A lone tryptophan, in a loop beside a largely nonpolar helical surface, marked the binding site on the target, a TIGR02293 family antitoxin component of a Rhodobacterales toxin-antitoxin system.

Target sequence: MTSVFQLVDWIGAGIPQEAVFRLANRLSSPSRELFTQAFDVDPHASTLSKHTLQPFEGDALIRVACVLVRSTEIFGSEELAEEFMARKNMTLRDGRPILMAIQSCVGFSLVMDVLTRIETGVTP

Starting minibinder, 93 residues: MSKEERIDRILEEAEEFGELLEYYVYIHAANDETYEAGREEMRRLLREGEEAFLAELDADDEVDEEARERLREIFEEQARMLDRLFDLFEPEN

Here is the predicted structure of the unmutated complex.
Amino acid sequence: MTSVFQLVDWIGAGIPQEAVFRLANRLSSPSRELFTQAFDVDPHASTLSKHTLQPFEGDALIRVACVLVRSTEIFGSEELAEEFMARKNMTLRDGRPILMAIQSCVGFSLVMDVLTRIETGVTP
Amino acid sequence: MSKEERIDRILEEAEEFGELLEYYVYIHAANDETYEAGREEMRRLLREGEEAFLAELDADDEVDEEARERLREIFEEQARMLDRLFDLFEPEN
């Protein structure tokens, strides 16, 4: 089993900034524009910068990636998942799921709850 | 500690193990030089982790097959999620 100290070393190394560019490249409009605006990412920026993300930035990146993976699983295609992620949602007080996931852990939890209710057929 | 409380703690620790491995994905998957090796190592860590947690679960004289199946389900879901996260960061040709 991987020791706790080994995992602490991984967390301390930080998530490379390249991860933001890679996720942005997997998204399509309008999700991509919403994502890059929220992370203040220049799509033409050089990848030669070897900076790592601040912890709060890494956490936000993880949240978006998880919502995308989970949405794709539930809706059956990345196209439908991105439509869900980018569209204002009444259950989320007209919040856009992708932005809610970026902005806070609470927003992320609300998005994941919506996805769980969709999967199980329970309406809000 | 009761048997059920011990089992619940082991299952909770298994879920936490998977959450910590998510950082491994982002640290290594975003680098073309480490992508394939990192993905292979993640699969190894999941496999070894499942084996270790199963051994801990079976440490008592009584085997609880329901608990064993629950543990396997946790690791199967973790493996599926982590593989899909690696797919998001797959290098372009």
């Amino acid at each position: 089993m991987t020791s706790v100290f080994q995992l602490v070393d991984w967390i301390g190394a930080g998530i490379p900034q390249e991860a933001v560019f890679r996720l942005a490249n997997r998204l399509s409009s309008p999700s991509r524009e919403l994502f890059t605006q929220a992370f203040d990412v220049d799509p033409h920026a050089s990848t030669l910068s070897k900076h790592t993300l601040q912890p709060f930035e890494g956490d936000a990146l993880i949240r978006v990636a998880c919502v995308l993976v989970r949405s794709t699983e539930i809706f059956g295609s990345e196209e439908l998942a991105e439509e869900f992620m980018a569209r204002k949602n009444m259950t989320l007080r007209d919040g856009r799921p992708i932005l809610m996931a970026i902005q806070s852990c609470v927003g992320f939890s609300l998005v994941m709850d919506v996805l769980t209710r969709i999967e199980t057929g329970v309406t809000p | 500690m009761s048997k059920e409380e011990r089992i619940d703690r082991i299952l909770e620790e298994a879920e936490e193990f998977g959450e910590l491995l998510e950082y491994y994905v982002y640290i290594h998957a975003a680098n073309d030089e480490t992508y394939e090796a990192g993905r292979e190592e993640m699969r190894r860590l999941l496999r070894e982790g499942e084996e270790a947690f199963l051994a801990e679960l079976d440490a008592d004289d009584e085997v609880d097959e329901e608990a064993r199946e629950r543990l396997r389900e946790i690791f199967e879901e973790q493996a599926r999620m982590l593989d899909r996260l690696f797919d998001l960061f797959e290098p372009e040709n």

The binder's first helix lay against target Trp10, Ile15 and Ile62, while its third covered target Ala65, Leu68 and Val69. All structures and effects on binding described here were computed, not measured at the bench. Each mutant was made from and compared with the reference, the best design so far.

## Mutant 1

The swaps p.Ala29Lys + p.Leu45Tyr + p.Phe89Asp were predicted to be deleterious. Binder Phe89 had rested against target Ala19 and Arg22, Leu45 against target Trp10, and Ala29 had grazed target Arg22. The mutant could not be placed reliably. Replacing a packed ring with a carboxylate was a plausible cause, though no swap was isolated.

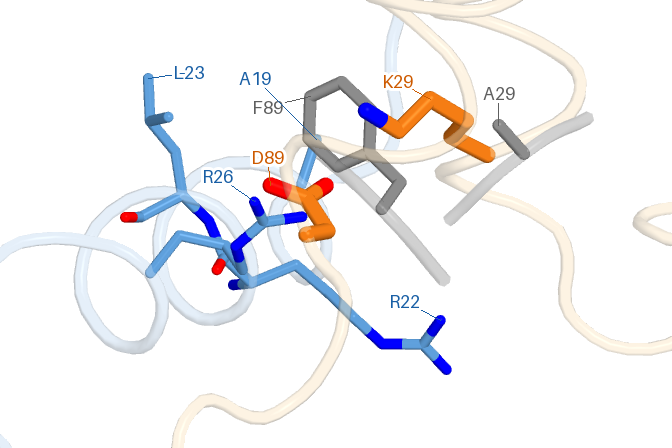
The swaps p.Phe89Asp + p.Ala29Lys laid onto the earlier pose near target Ala19 and Arg22, with old side chains gray, new ones orange and target residues blue. In every panel, a dashed line is a polar contact in that particular model; the text counts only contacts that most of the models share.

## Mutant 2

With p.Arg84Asn + p.Leu88Phe + p.Phe89Leu, the design came out behind in the prediction. In the binder's third helix, Arg84 had formed a salt bridge with target Glu73, and Leu88 and Phe89 had supplied nonpolar packing. No dependable arrangement emerged, so lost charge and altered shape both remained possible explanations.

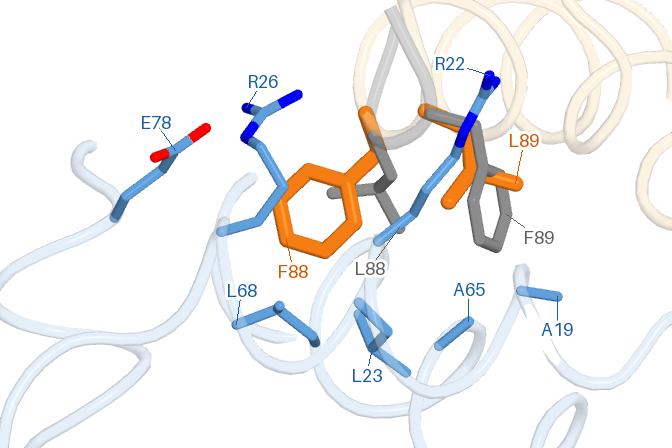
The swaps p.Leu88Phe + p.Phe89Leu near target Ala19, Arg22, Ala65 and Leu68.

## Mutant 3

The single swap p.Leu88Gln was predicted to destabilize the complex. Binder Leu88 had nestled among target Ala65, Leu68 and Val69, its backbone hydrogen-bonded to target Arg26. The mutant's placement was uncertain, probably because a polar amide suited this greasy patch poorly.

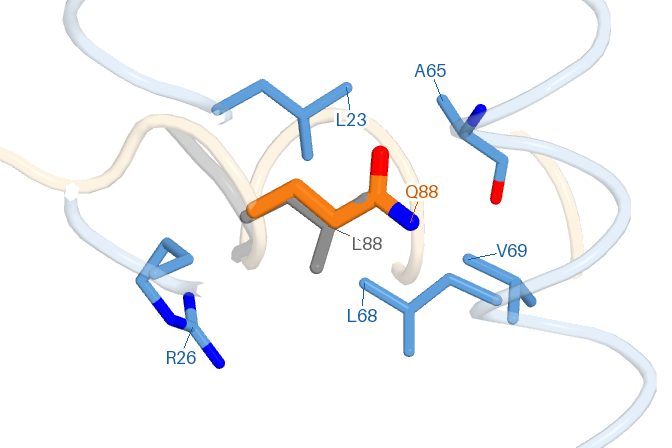
The swap p.Leu88Gln on the earlier pose, near target Ala65, Leu68 and Val69.

## Mutant 4

The combination p.Tyr24Lys + p.Ile27Glu + p.Phe53Leu was predicted to be neutral and was not kept. Binder Tyr24 and Ile27 had both leaned on target Trp10. Lys24 instead met target Val8 and hydrogen-bonded to the backbone of target Asp9, while Glu27 lay against target Gly12 and Gly14. Binder position 53 moved from target Met1 to Val4. Gains and losses apparently balanced.

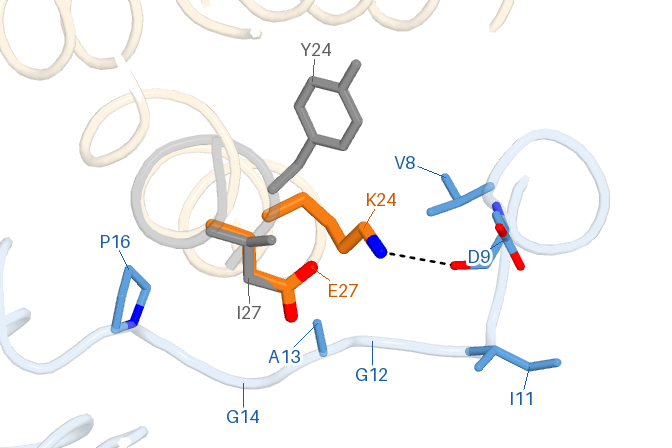
The swaps p.Ile27Glu + p.Tyr24Lys near target Val8, Asp9, Gly12 and Gly14.

## Mutant 5

The p.Phe89Thr mutant was predicted to bind more weakly. It had no trustworthy pose, but short, branched threonine presumably could not fill the space that the binder's ring had occupied against target Ala19 and Arg22.

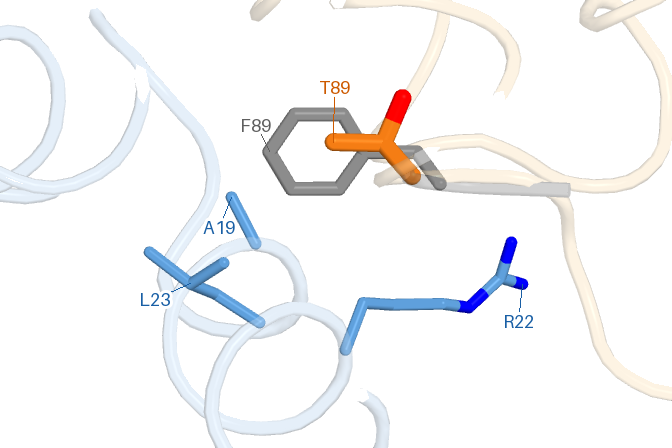
The swap p.Phe89Thr on the earlier pose, near target Ala19, Arg22 and Leu23.

## Mutant 6

Together, p.His28Pro + p.Tyr35Arg + p.Leu45Ile came out level in the prediction, leaving the reference unchanged. The binder shifted: position 45 left target Trp10, which binder Pro28 and Thr34 now reached. These gains may have been offset as binder Arg35 approached the likewise positive target Arg22 and binder Tyr23 lost target Ile11 and Ile15.

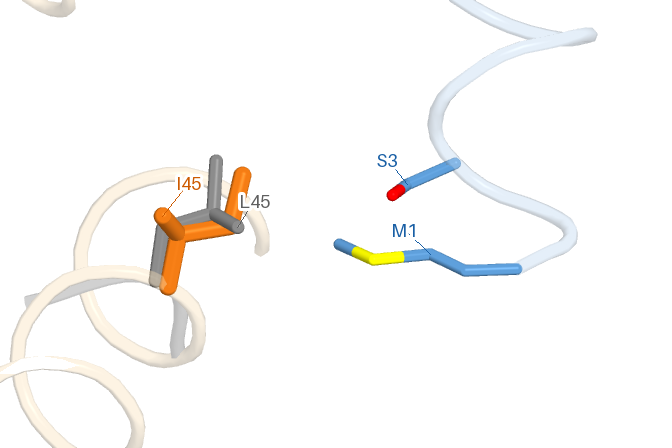
The swap p.Leu45Ile near target Met1 and Ser3, with the old binder laid onto the new pose.

## Mutant 7

The swaps p.Leu20Arg + p.Tyr23Leu + p.Phe89Leu were predicted to weaken binding. Binder Leu20 had contacted target Leu7 and Ile11, and binder Tyr23 had sat among target Ile11, Ile15 and Ile62 while hydrogen-bonding to target Asp59. With no reliable pose, the new charge and the loss of either ring were all suspects.

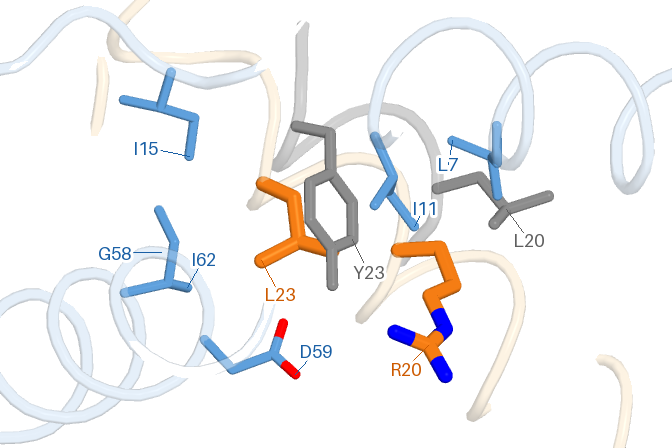
The swaps p.Tyr23Leu + p.Leu20Arg near target Leu7, Ile11, Ile15, Asp59 and Ile62.

## Mutant 8

For p.Glu90Ile, the predicted effect was neutral, and the swap was dropped. Neither side chain at this binder loop position engaged the target steadily, which probably explained the indifference.

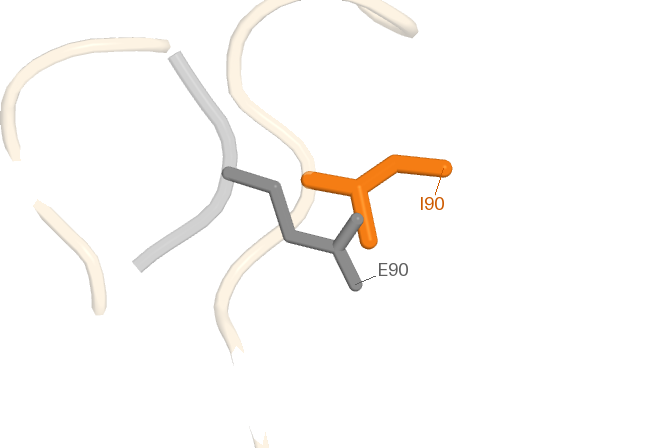
The swap p.Glu90Ile, with no target residue close enough to draw.

## Mutant 9

The mutant carrying p.Tyr24Asn + p.Phe89Ile + p.Pro91Leu fell behind in the prediction, without a convincing docked position. Binder Tyr24 had touched target Trp10, and binder Pro91 had only brushed target Arg22. Every mutant replacing binder Phe89 had now fared worse, pointing to that ring without clearing the other swaps.

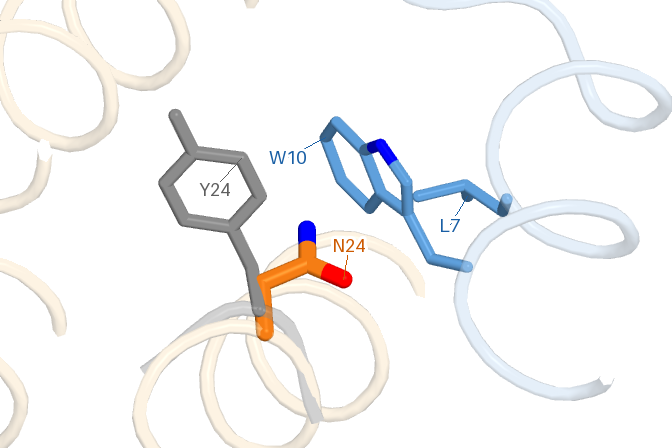
The swap p.Tyr24Asn on the earlier pose, near target Leu7 and Trp10.

## Mutant 10

The swap p.Arg80Thr left predicted binding about the same and was not retained. Binder Arg80 had formed a salt bridge with target Glu73, whereas threonine made no lasting contact. Such bridges often contribute little when water competes for the charges, as may have happened here.

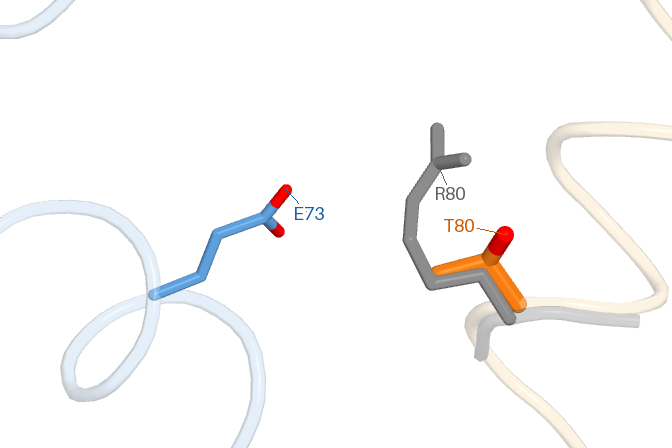
The swap p.Arg80Thr near target Glu73.

## Mutant 11

The set p.Leu20Val + p.Ile27Val + p.Arg84Lys was predicted to be neutral, so the starting design remained the reference. Binder Val20 kept target Leu7 but lost Ile11, binder Val27 only skimmed the target's Trp10 loop, and binder Lys84 kept target Val69 but lost Glu73. The trimmed contacts seemed dispensable.

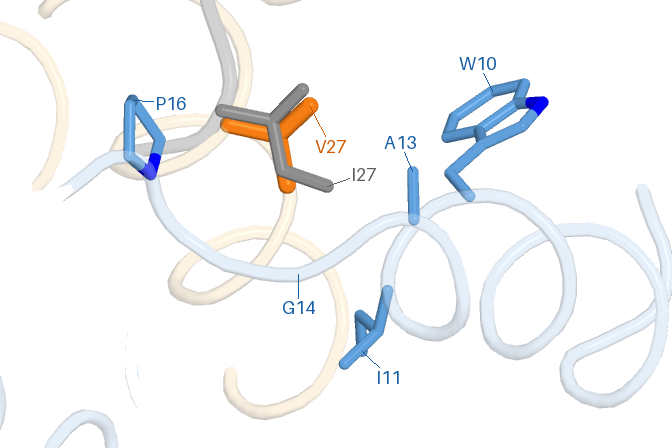
The swap p.Ile27Val near target Trp10, Gly14 and Pro16.

## Mutant 12

The p.Tyr26Ala mutant was predicted to bind far more tightly and became the reference. In the binder's first helix, Tyr26 had pressed against target Ile15, Ile62 and Ala65; alanine kept only Ile15. Elsewhere, binder Tyr23, Ile27 and Leu85 gained packing against target Asp59, Gly14 and Cys66, respectively, although target Arg22 lost a hydrogen bond from binder Ala30 and packing from binder Phe89.

The bulky ring may have propped the surfaces apart, with helix-friendly alanine letting its neighbours settle. A side chain can make many contacts and still be too large for its place.

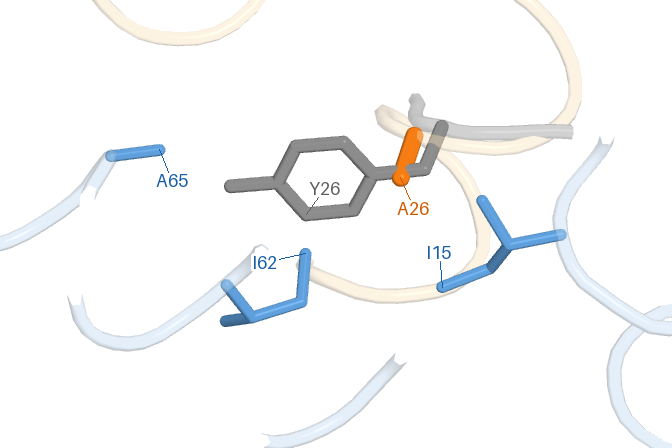
The swap p.Tyr26Ala near target Ile15, Ile62 and Ala65.

## Mutant 13

On this background, p.Leu45Ile was predicted to be neutral and was set aside. Leu45, in the binder's second helix, no longer had a steady target contact, and isoleucine merely grazed target Ser3, so little seemed at stake.

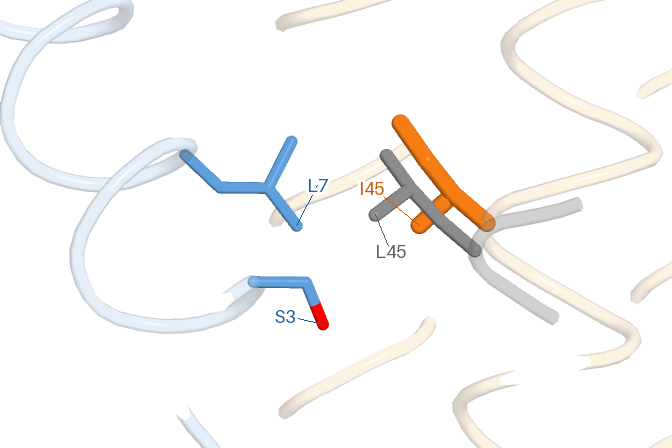
The swap p.Leu45Ile near target Ser3 and Leu7.

## Mutant 14

The swaps p.Tyr23Arg + p.Ala26Asn + p.Tyr35Thr were predicted to be strongly deleterious. Binder Tyr23 had engaged target Ile11, Ile15 and Asp59, and binder Ala26 had touched target Ile15, while binder Tyr35 had no steady partner. The mutant could not be positioned with confidence. Charged and polar groups facing the isoleucines were the likeliest problem, though their effects were not separated.

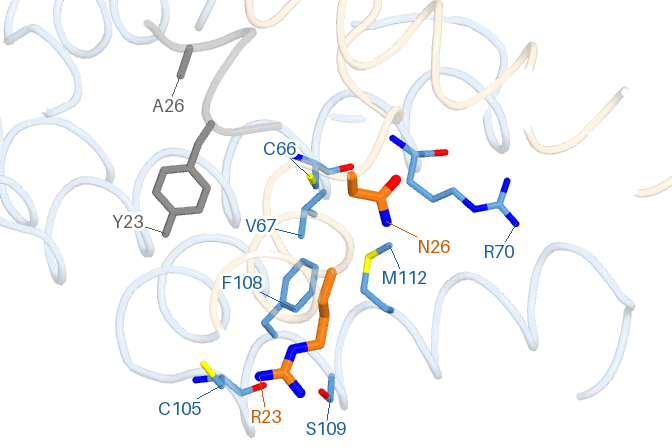
The swaps p.Tyr23Arg + p.Ala26Asn on the earlier pose, with target Cys66, Arg70, Phe108 and Met112.

## Mutant 15

The combination p.Ile27Glu + p.Met81Phe + p.Arg84Lys was predicted to be beneficial, and all three swaps joined Ala26 in the reference. Binder Ile27 had contacted target Gly14 and Ile15. Glu27 lay along target Trp10, Gly12 and Gly14 and hydrogen-bonded to the backbone of target Ala13; glycine-rich loops often expose amides that suit a carboxylate.

Binder Phe81 covered target Cys66 and Val69, as methionine had. Binder Lys84 kept target Val69 and formed a salt bridge with target Glu73, which Arg84 had only rested against in the preceding reference. Since Glu27 and Lys84 had each appeared in neutral mutants, no single swap could take the credit.

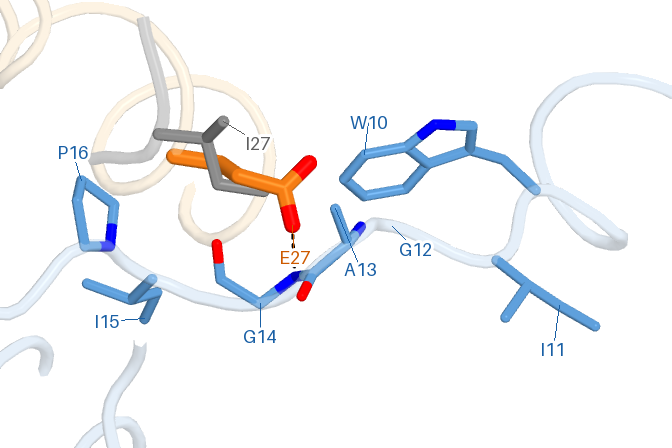
The swap p.Ile27Glu near target Trp10, Gly12, Ala13 and Gly14.

## Mutant 16

With p.Phe17Ile, the design came out behind in the prediction. Binder Phe17 had lain against target Val4, whereas isoleucine met target Leu7, and binder Ala52 also lost Val4. The ring probably helped hold the target's first helix.

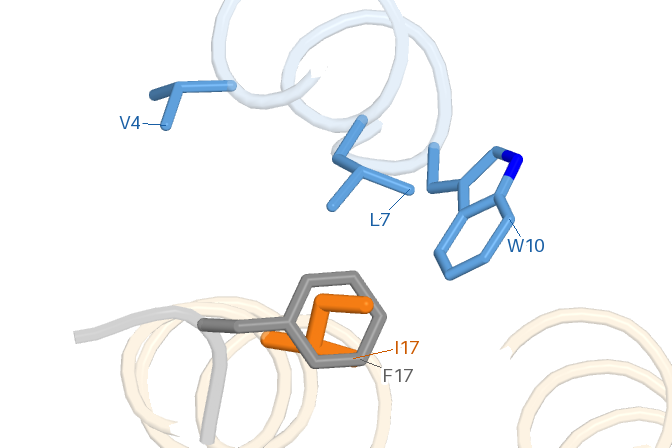
The swap p.Phe17Ile near target Val4, Leu7 and Trp10.

## What the predictions favored

The best design was mutant 15, carrying p.Tyr26Ala + p.Ile27Glu + p.Met81Phe + p.Arg84Lys. It came out far ahead of the start in the prediction, with a confidently modelled interface.

Final sequence: MSKEERIDRILEEAEEFGELLEYYVAEHAANDETYEAGREEMRRLLREGEEAFLAELDADDEVDEEARERLREIFEEQARFLDKLFDLFEPEN

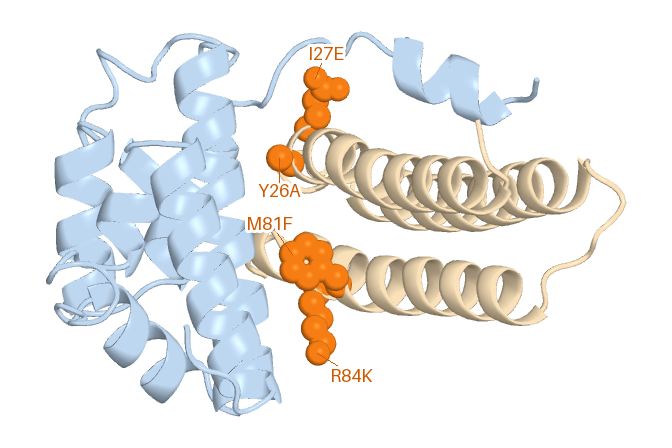
The final complex, with the target pale blue, the binder pale orange and side chains that differ from the start as orange spheres.

Above all, the predictions favored a small side chain, alanine, at binder position 26, facing target Ile15 and Ile62. Single swaps also supported keeping binder Leu88 on target Ala65, Leu68 and Val69, binder Phe89 beside target Ala19, and binder Phe17 on target Val4.

Evidence from combined swaps was less direct. It favored binder Tyr23 hydrogen-bonding to target Asp59 and, as a group, binder Glu27 along the target's tryptophan loop, Phe81 over target Cys66 and Val69, and Lys84 beside target Glu73. Binder positions 45, 80 and 90 tolerated the single swaps tried. The predictions argued against a bulky ring at binder position 26, losing the rings at 17 or 89, and polar replacements for the nonpolar side chains at 88 and 89.